The site on this OmpR/PhoB-type domain-containing protein from Alicyclobacillus poses a problem of mixed chemistry. Leucine, valine, methionine and aromatic side chains lie among charged and amide groups, mostly on helices and loops, and a binder has to cover the greasy surface without leaving buried polar groups unpaired. The binder here is a nanobody (VHH). All structures described are models, and every binding outcome is predicted from them rather than measured.

Target sequence: MRSGKEILLSDMEFRLLDELFRKRNQIVPTSDLIYALWNTVPTACRANLANLIYRLRNHLGDRSLIVSVHGVGYMLRVSQDYLERIVNQMVTMVVA

Starting nanobody: QVQLVESGGGLVQAGGSLRLSCAVSGRTSSTTAMGWFRQAPGKEREFVATITWIFGVTLYADSVKGRFTISRDTAKNMVFLQMNSLKIEDTALYYCAVELRPPGSSIYSKDGEIYWGQGTQVTVSS

Predicted structure:
């Protein structure tokens, strides 16, 4: 059988996305992300975060959505127009 | 091949609760949203609730706000509808729907495709 493995967001990828989404269009410091995801500030988690960001970018299908700000943190960049479109798109396609 | 399987429907007294589940298989990596719709006999299908897959943004029909809660389990590719304080007018065939992006398209694409489950019956009695 062709692999049933889809490109899915893991539990940690969704948690990371949720943290970035809460402060969307703003830079979230690396330390804040590590604390939210692992409730700690261990040096090993910087590599874990970087790997998680890499995977999340790939799985989102548009690498420009997550902006890296070197030495500071990460930002999810989404327009209000996009959010309104995606939340309403299913209703519009069915009800209209 | 995309398949949706609903479960959790049944007969319940007014004021009661049910939890619907929908499992999606196939091209789930392209999922942008999932939702619940319902159709009572002789009526047009109506929107109940939707949740965006990546960002978890929810939208509810006015008739169910405060009583129904949509949620998702991304690890299991499932969406749920917790239905509380059920009323006789909630009686309907409830359909799960999934919106998928075409392969290779941007998440800003408006070319989503809707796939439907077979439905699960919810009957609310007095």
């Amino acid at each position: 059988m062709r692999s049933g493995k889809e490109i899915l967001l893991s539990d940690m990828e969704f948690r990371l996305l949720d943290e970035l989404f809460r402060k969307r269009n703003q830079i979230v410091p690396t330390s804040d992300l590590i604390y939210a995801l692992w409730n700690t500030v261990p040096t090993a988690c910087r590599a874990n975060l970087a790997n998680l960001i890499y995977r999340l970018r790939n799985h989102l299908g548009d690498r420009s959505l997550i902006v890296s700000v070197h030495g500071v943190g990460y930002m999810l960049r989404v327009s209000q127009d996009y959010l309104e479109r995606i939340v309403n798109q299913m209703v519009t396609m069915v009800v209209a | 091949q995309v398949q949706l399987v609903e479960s959790g429907g049944g007969l319940v007294q007014a004021g009661g609760s049910l939890r619907l589940s929908c499992a999606v298989s196939g091209r789930t990596s392209s999922t942008t949203a999932m939702g619940w719709f319902r159709q009572a006999p002789g009526k047009e299908r109506e929107f109940v609730a939707t949740i965006t897959w990546i960002f978890g943004v929810t939208l509810y029909a006015d008739s169910v706000k405060g009583r129904f809660t949509i949620s998702r389990d991304t690890a299991k590719n499932m969406v749920f509808l917790q239905m509380n304080s059920l009323k006789i007018e909630d009686t309907a065939l409830y359909y799960c729907a999934v919106e998928l992006r075409p392969p290779g398209s941007s998440i800003y694409s408006k070319d989503g495709e809707i796939y439907w489950g077979q439905g699960t019956q919810v009957t609310v009695s007095s």

Residues are numbered sequentially along each chain, with no antibody numbering scheme. Each round makes substitutions in the parent, the best design so far, and is compared with it.

Round 1 combines T28D in CDR1 with L59R in CDR2. The binder's Thr28 has no steady contact, while its Leu59 rests against target Asn88. The predicted effect is neutral, and the parent stays. Asp28 finds no partner either, but Arg59 hydrogen-bonds to target Asn88 and reaches Val91, and binder Tyr108 gains a hydrogen bond to target Arg85. The new bonds may only repay the cost of taking these polar groups out of water.

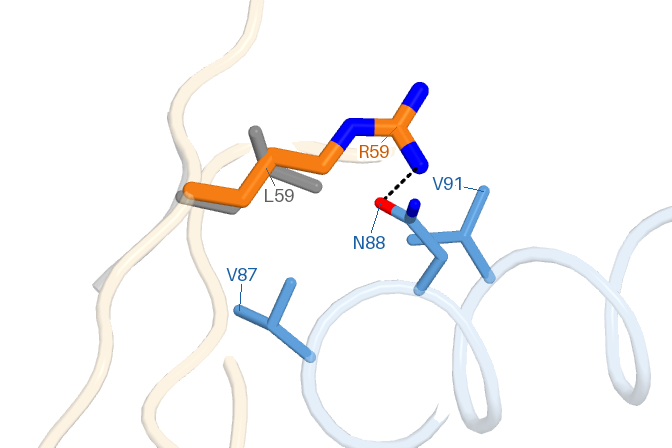
L59R beside target Val87, Asn88 and Val91, with the old side chain gray, the new one orange and target residues blue. Each close-up shows one of several predicted models, with close polar atoms joined by dashes; only those that persist from model to model count as bonds in the text.

Round 2 makes I114S in CDR3, where the isoleucine lies against target Met90 and Met93. The substitution is expected to hurt and is dropped. The variant has no reliable pose, but a small, polar serine would probably leave those methionines poorly covered.

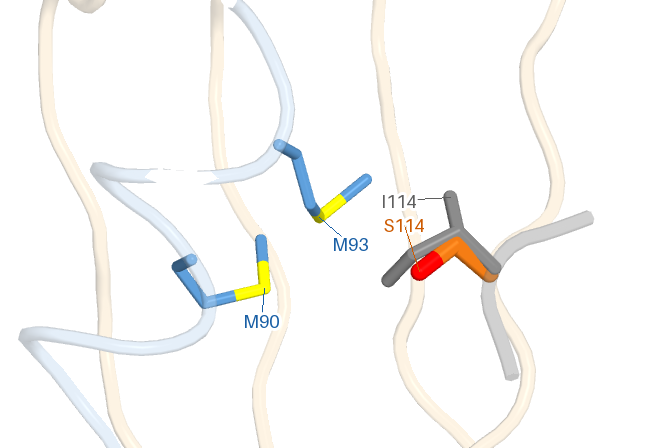
I114S with target Met90 and Met93.

Round 3 pairs F55Y in CDR2 with Y108N in CDR3. Binder Phe55 sits in a pocket formed by target Leu17, Phe21, Leu76, Val78, Tyr82, Leu83 and Ile86, and binder Tyr108 touches target Leu65 and Tyr82. The pair scores below the parent and is set aside. The variant cannot be placed with confidence. Burying a hydroxyl in a nonpolar pocket could be costly, as could losing the ring at 108, and the two effects cannot be separated.

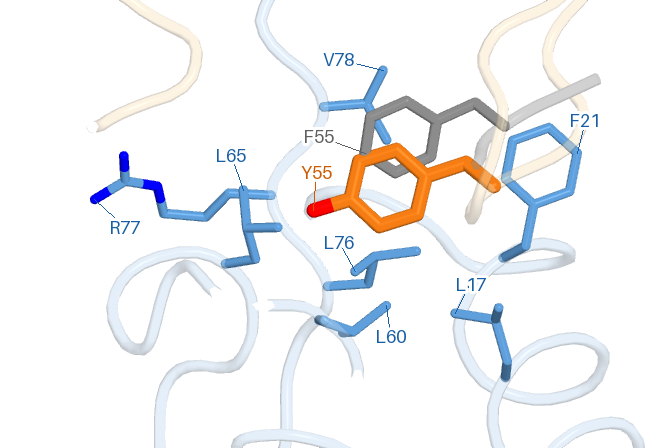
F55Y among target residues including Leu17, Phe21, Leu76 and Val78.

Round 4 tries T28V and I114M, replacing the threonine that lacks a steady partner and the isoleucine that covers target Met90 and Met93. The variant scores about level with the parent, which is retained. Val28 touches target Ile7, and Met114 keeps the methionine contacts, suggesting that another sizeable nonpolar residue can serve here. The pose also shifts, adding hydrogen bonds to target Gln89 and the Leu60 backbone but separating binder Phe55 from target Leu17 and binder Trp116 from target Val94. The gains and losses plausibly cancel.

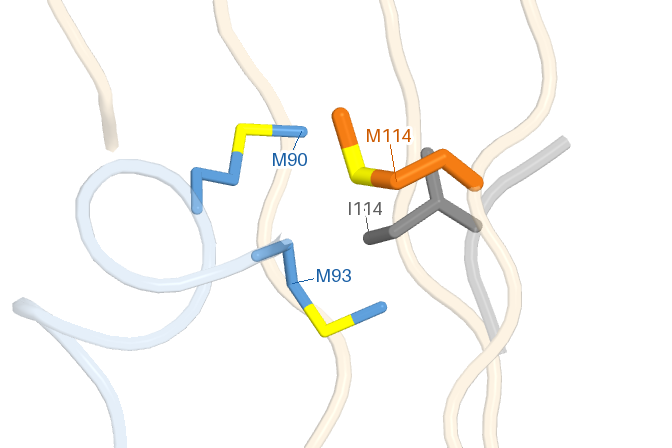
I114M with target Met90 and Met93.

Round 5 makes T31I, at a CDR1 position with no lasting contact to the target. The predicted effect is positive, and this design becomes the parent. Ile31 has no steady partner either, so the contacts do not explain the gain. An influence on the shape of the loop is one possibility.

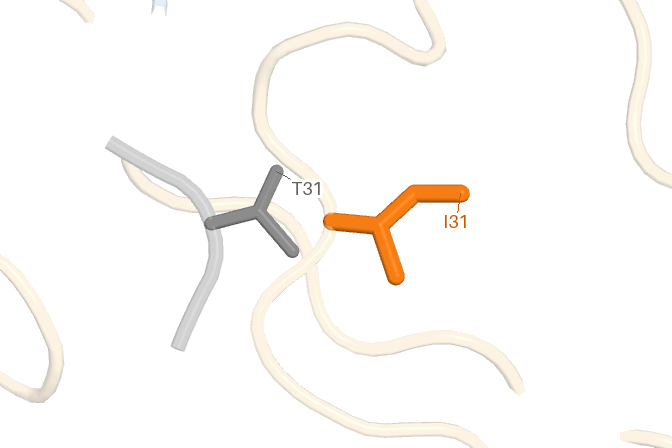
T31I, with no target residue near enough to be drawn.

Round 6 brings S30R in CDR1 together with I54L in CDR2. Binder Ser30 only grazes target Glu6, and binder Ile54 lies on target Leu9 and Leu17. Together the substitutions are expected to help, and both are carried forward. Arg30 settles against Glu6, Leu54 adds target Phe14 to the old contacts, and binder Phe55 regains contact with target Val78. Charge complementarity and a better fit of leucine's branching are both plausible, though neither substitution is tested alone.

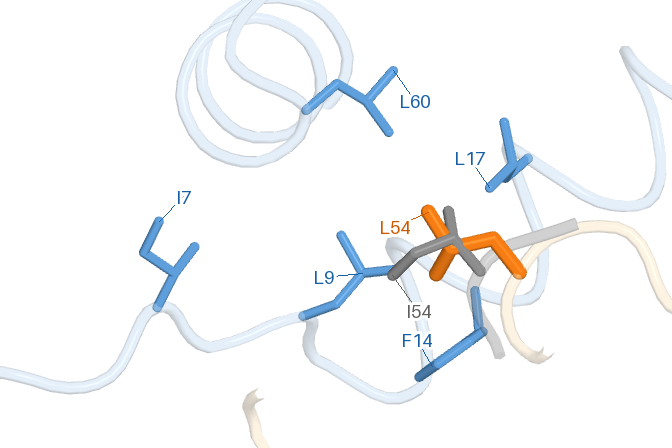
I54L with target Ile7, Leu9, Phe14, Leu17 and Leu60.

Round 7 makes R30K, exchanging the arginine that lies against target Glu6. The variant scores far below the parent, so Arg30 stays. No dependable pose emerges. Lysine keeps the charge, which suggests that charge alone is insufficient, but earlier parents manage with serine here, and the contacts leave the size of the drop unexplained.

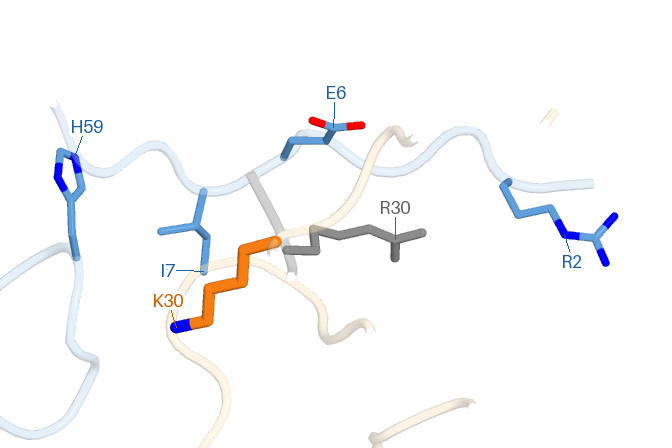
R30K laid onto the parent's pose, near target Arg2, Glu6, Ile7 and His59.

Round 8 changes CDR2 with W53L and F55V. Binder Trp53 just brushes target Phe14, while binder Phe55 occupies the nonpolar pocket. The predicted effect is strongly negative, and neither is kept. The model gives no trustworthy placement. Valine is probably too short to fill the pocket, although losing the tryptophan could also unsettle the loop.

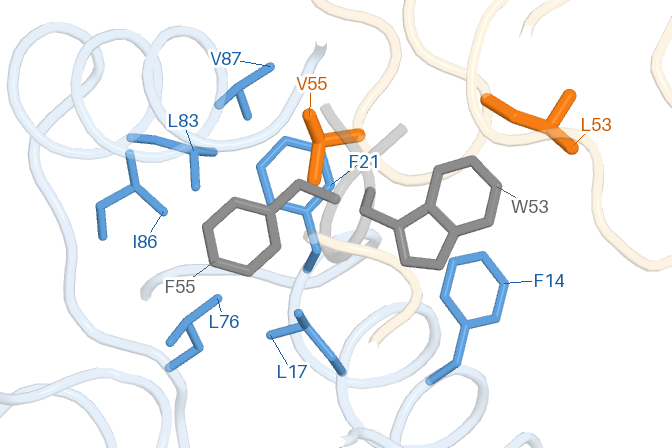
F55V and W53L with target residues including Phe14, Leu17, Phe21 and Ile86.

Round 9 introduces A33T and G35E in CDR1, where both original residues make only glancing contact with target Met90. The pair is expected to hurt badly and is discarded. Its contacts cannot be read with confidence. There may be little room for larger side chains here, and a carboxylate would be a poor neighbor for methionine, but either substitution could be responsible.

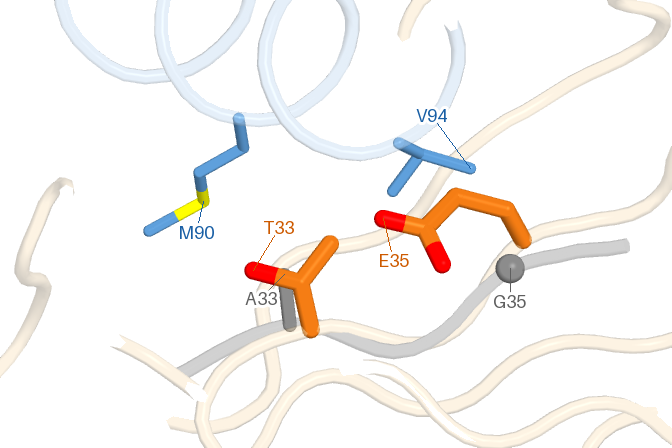
G35E and A33T with target Met90 and Val94.

Round 10 combines F55R, at the pocket, with R101Y in CDR3, where the arginine lightly touches target Ile7 and His59. This design scores far below the parent and is not taken further. It has no well-defined pose. Placing a charge among nonpolar side chains is a likely penalty, while the contribution of R101Y is unknown.

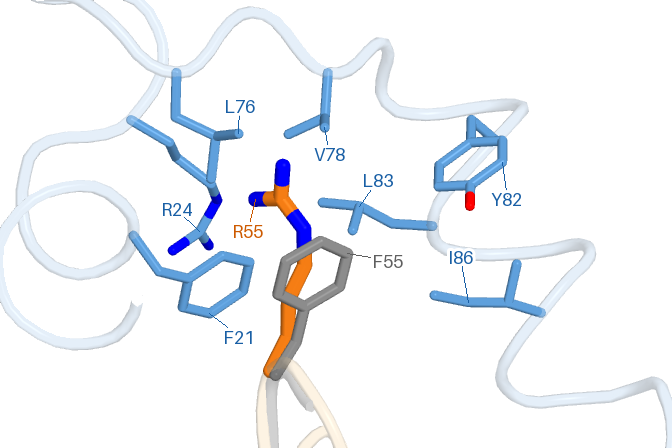
F55R laid onto the parent's pose, with target residues including Phe21, Arg24, Leu76 and Tyr82.

Round 11 makes F55W alone. In the parent, the phenylalanine contacts target Leu17, Phe21, Leu76, Val78, Leu83 and Ile86. The predicted effect is large and negative, so Phe55 remains. Trp55 keeps part of the pocket but loses Val78 and Leu83, while binder Ile107 picks up target His59. The bigger ring apparently cannot seat in the same way, which suggests that the pocket selects for shape as well as hydrophobicity.

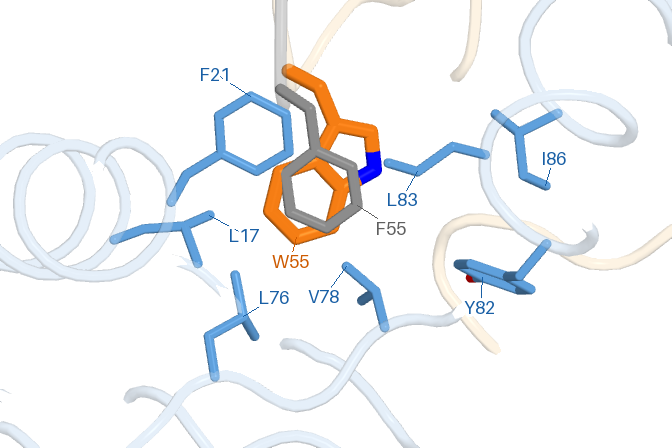
F55W with target residues including Leu17, Phe21, Val78 and Leu83.

Round 12 pairs F55P with G112R, replacing the ring in the pocket and a CDR3 glycine that skims target Met93. These substitutions are expected to hurt severely, and the parent stands. No clear binding arrangement is found. Proline both removes the aromatic ring and constrains the backbone, which could account for the result, though Arg112 may contribute.

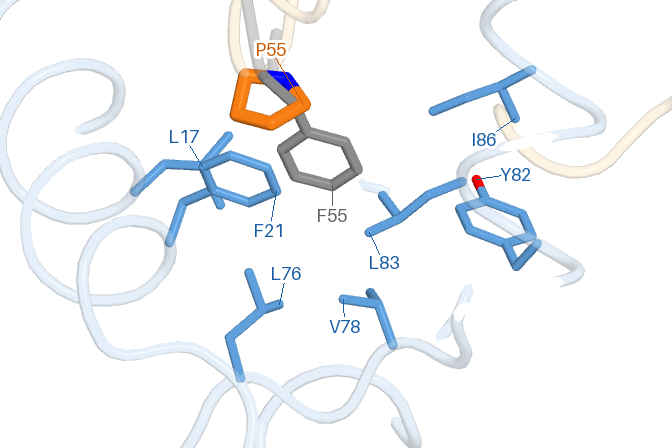
F55P laid onto the parent's pose, with target residues including Leu17, Phe21, Leu76 and Ile86.

Round 13 makes I107T in CDR3. The isoleucine leans on target Leu60, and their backbones share a hydrogen bond. Little change is predicted, and Ile107 is retained. Thr107 hydrogen-bonds to the Leu60 backbone but gives up the packing, so that nonpolar contact seems to matter little.

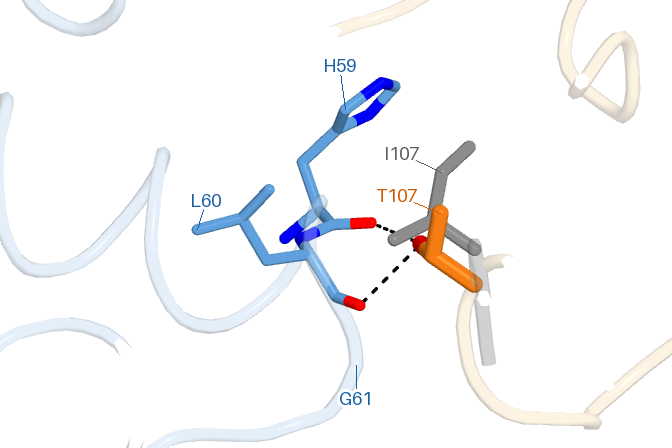
I107T with target His59, Leu60 and Gly61.

Round 14 tries E99D in CDR3, where the glutamate hydrogen-bonds to target Gln89 and lies against both it and Met93. The variant scores about the same as the parent and is not adopted. Asp99 keeps the bond and touches target Met90. In a shifted pose, binder Arg101 and Pro102 also bond to Gln89, but binder Ser29 loses target Glu6 and binder Phe55 loses target Ile86. This looks like an even trade.

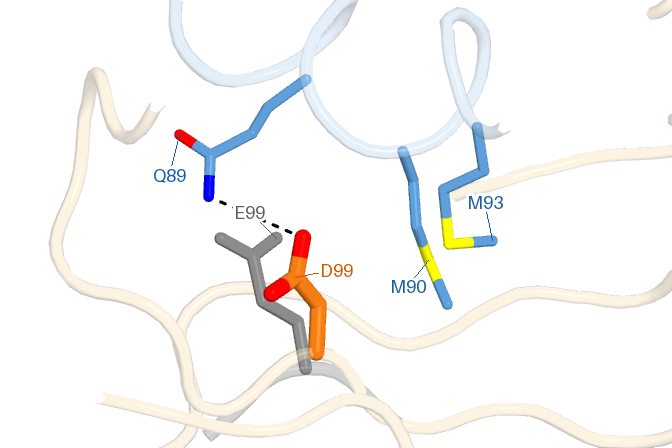
E99D with target Gln89, Met90 and Met93.

Round 15 combines E99T and G112I, replacing the glutamate bonded to target Gln89 and the glycine at the edge of target Met93. The pair scores above the parent and takes its place. Thr99 rests on target Met90 without the Gln89 bond, and Ile112 covers Gln89 and Met93. Elsewhere, binder Leu54 reaches target Leu60, binder Tyr108 bonds to target Asp62, and the backbone of binder Ile107 bonds to target Tyr82. Binder Ile107 and Ile114 lose their packing against Leu60 and Met90, respectively. Better nonpolar coverage of the target helix is a reasonable explanation, but the credit belongs to the pair.

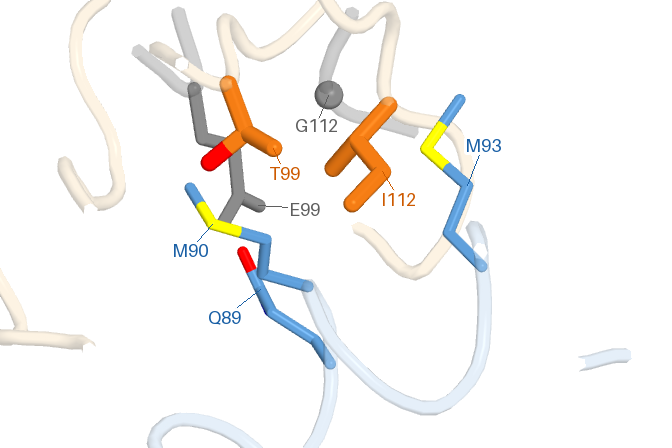
E99T and G112I with target Gln89, Met90 and Met93.

Round 16 swaps neighbors in CDR2 with L54F and F55L. Binder Leu54 touches target Leu9, Phe14, Leu17 and Leu60, and binder Phe55 fills the adjacent pocket. The predicted effect is strongly negative, and the swap is dropped. The resulting pose is too uncertain to interpret. Since the loop's composition is unchanged, the placement of each shape probably matters more than total hydrophobicity.

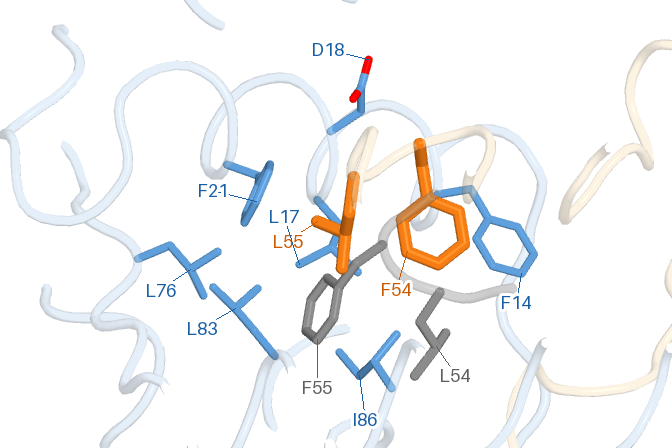
F55L and L54F with target residues including Phe14, Leu17, Phe21 and Leu76.

Round 17 makes L59I, at the CDR2 leucine beside target Asn88. It is expected to hurt greatly, and Leu59 is kept. There is no reliable pose, so contacts offer no explanation. Because arginine is tolerated here in round 1, the trouble may be isoleucine's branch close to the backbone, which leucine and arginine both lack.

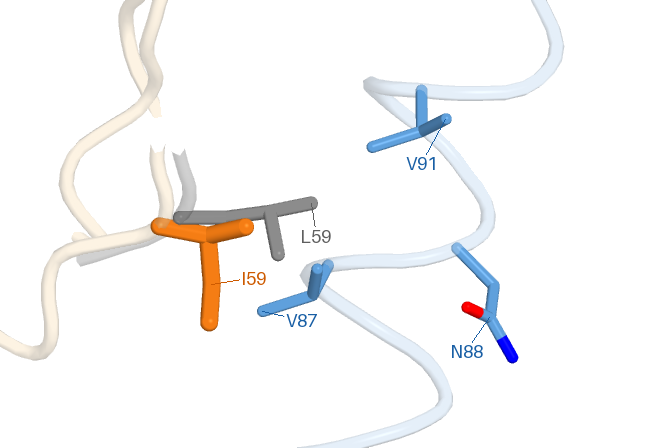
L59I with target Val87, Asn88 and Val91.

The best design overall comes from round 15 and carries S30R, T31I, I54L, E99T and G112I. It scores far above the starting nanobody in predicted binding, and its interface is modeled with moderate confidence.

Final nanobody: QVQLVESGGGLVQAGGSLRLSCAVSGRTSRITAMGWFRQAPGKEREFVATITWLFGVTLYADSVKGRFTISRDTAKNMVFLQMNSLKIEDTALYYCAVTLRPPGSSIYSKDIEIYWGQGTQVTVSS

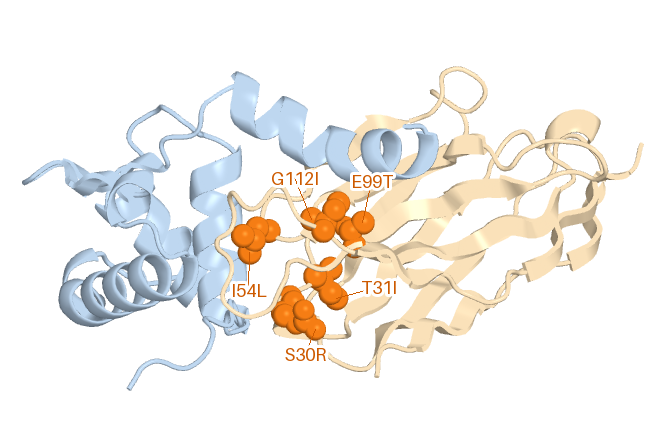
The whole final complex, with the target pale blue, the binder pale orange and side chains that differ from the start as orange spheres.

The predictions favor a binder that matches this target's nonpolar surfaces closely in shape. In CDR2, that means phenylalanine at 55 for the pocket around target Leu17, Phe21, Leu76 and Leu83, with leucine at 54 on the patch beside it. Along the target helix bearing Met90 and Met93, they favor threonine at binder position 99 together with isoleucine at 112, and a sizeable nonpolar residue such as isoleucine or methionine at 114. The binder's framework residues Phe37, Phe47 and Trp116 also cover this helix, though they are never varied. In CDR1, the preferred residues are arginine at 30, next to target Glu6, and isoleucine at 31.

The predictions argue against replacing binder Phe55: every variant that does so scores below its parent, although only tryptophan is tested alone. They also disfavor lysine at 30, isoleucine at 59, serine at 114, and the combination of threonine at 33 with glutamate at 35. Added hydrogen bonds are not in themselves a sign of better predicted binding, since several variants gain them and only match the parent.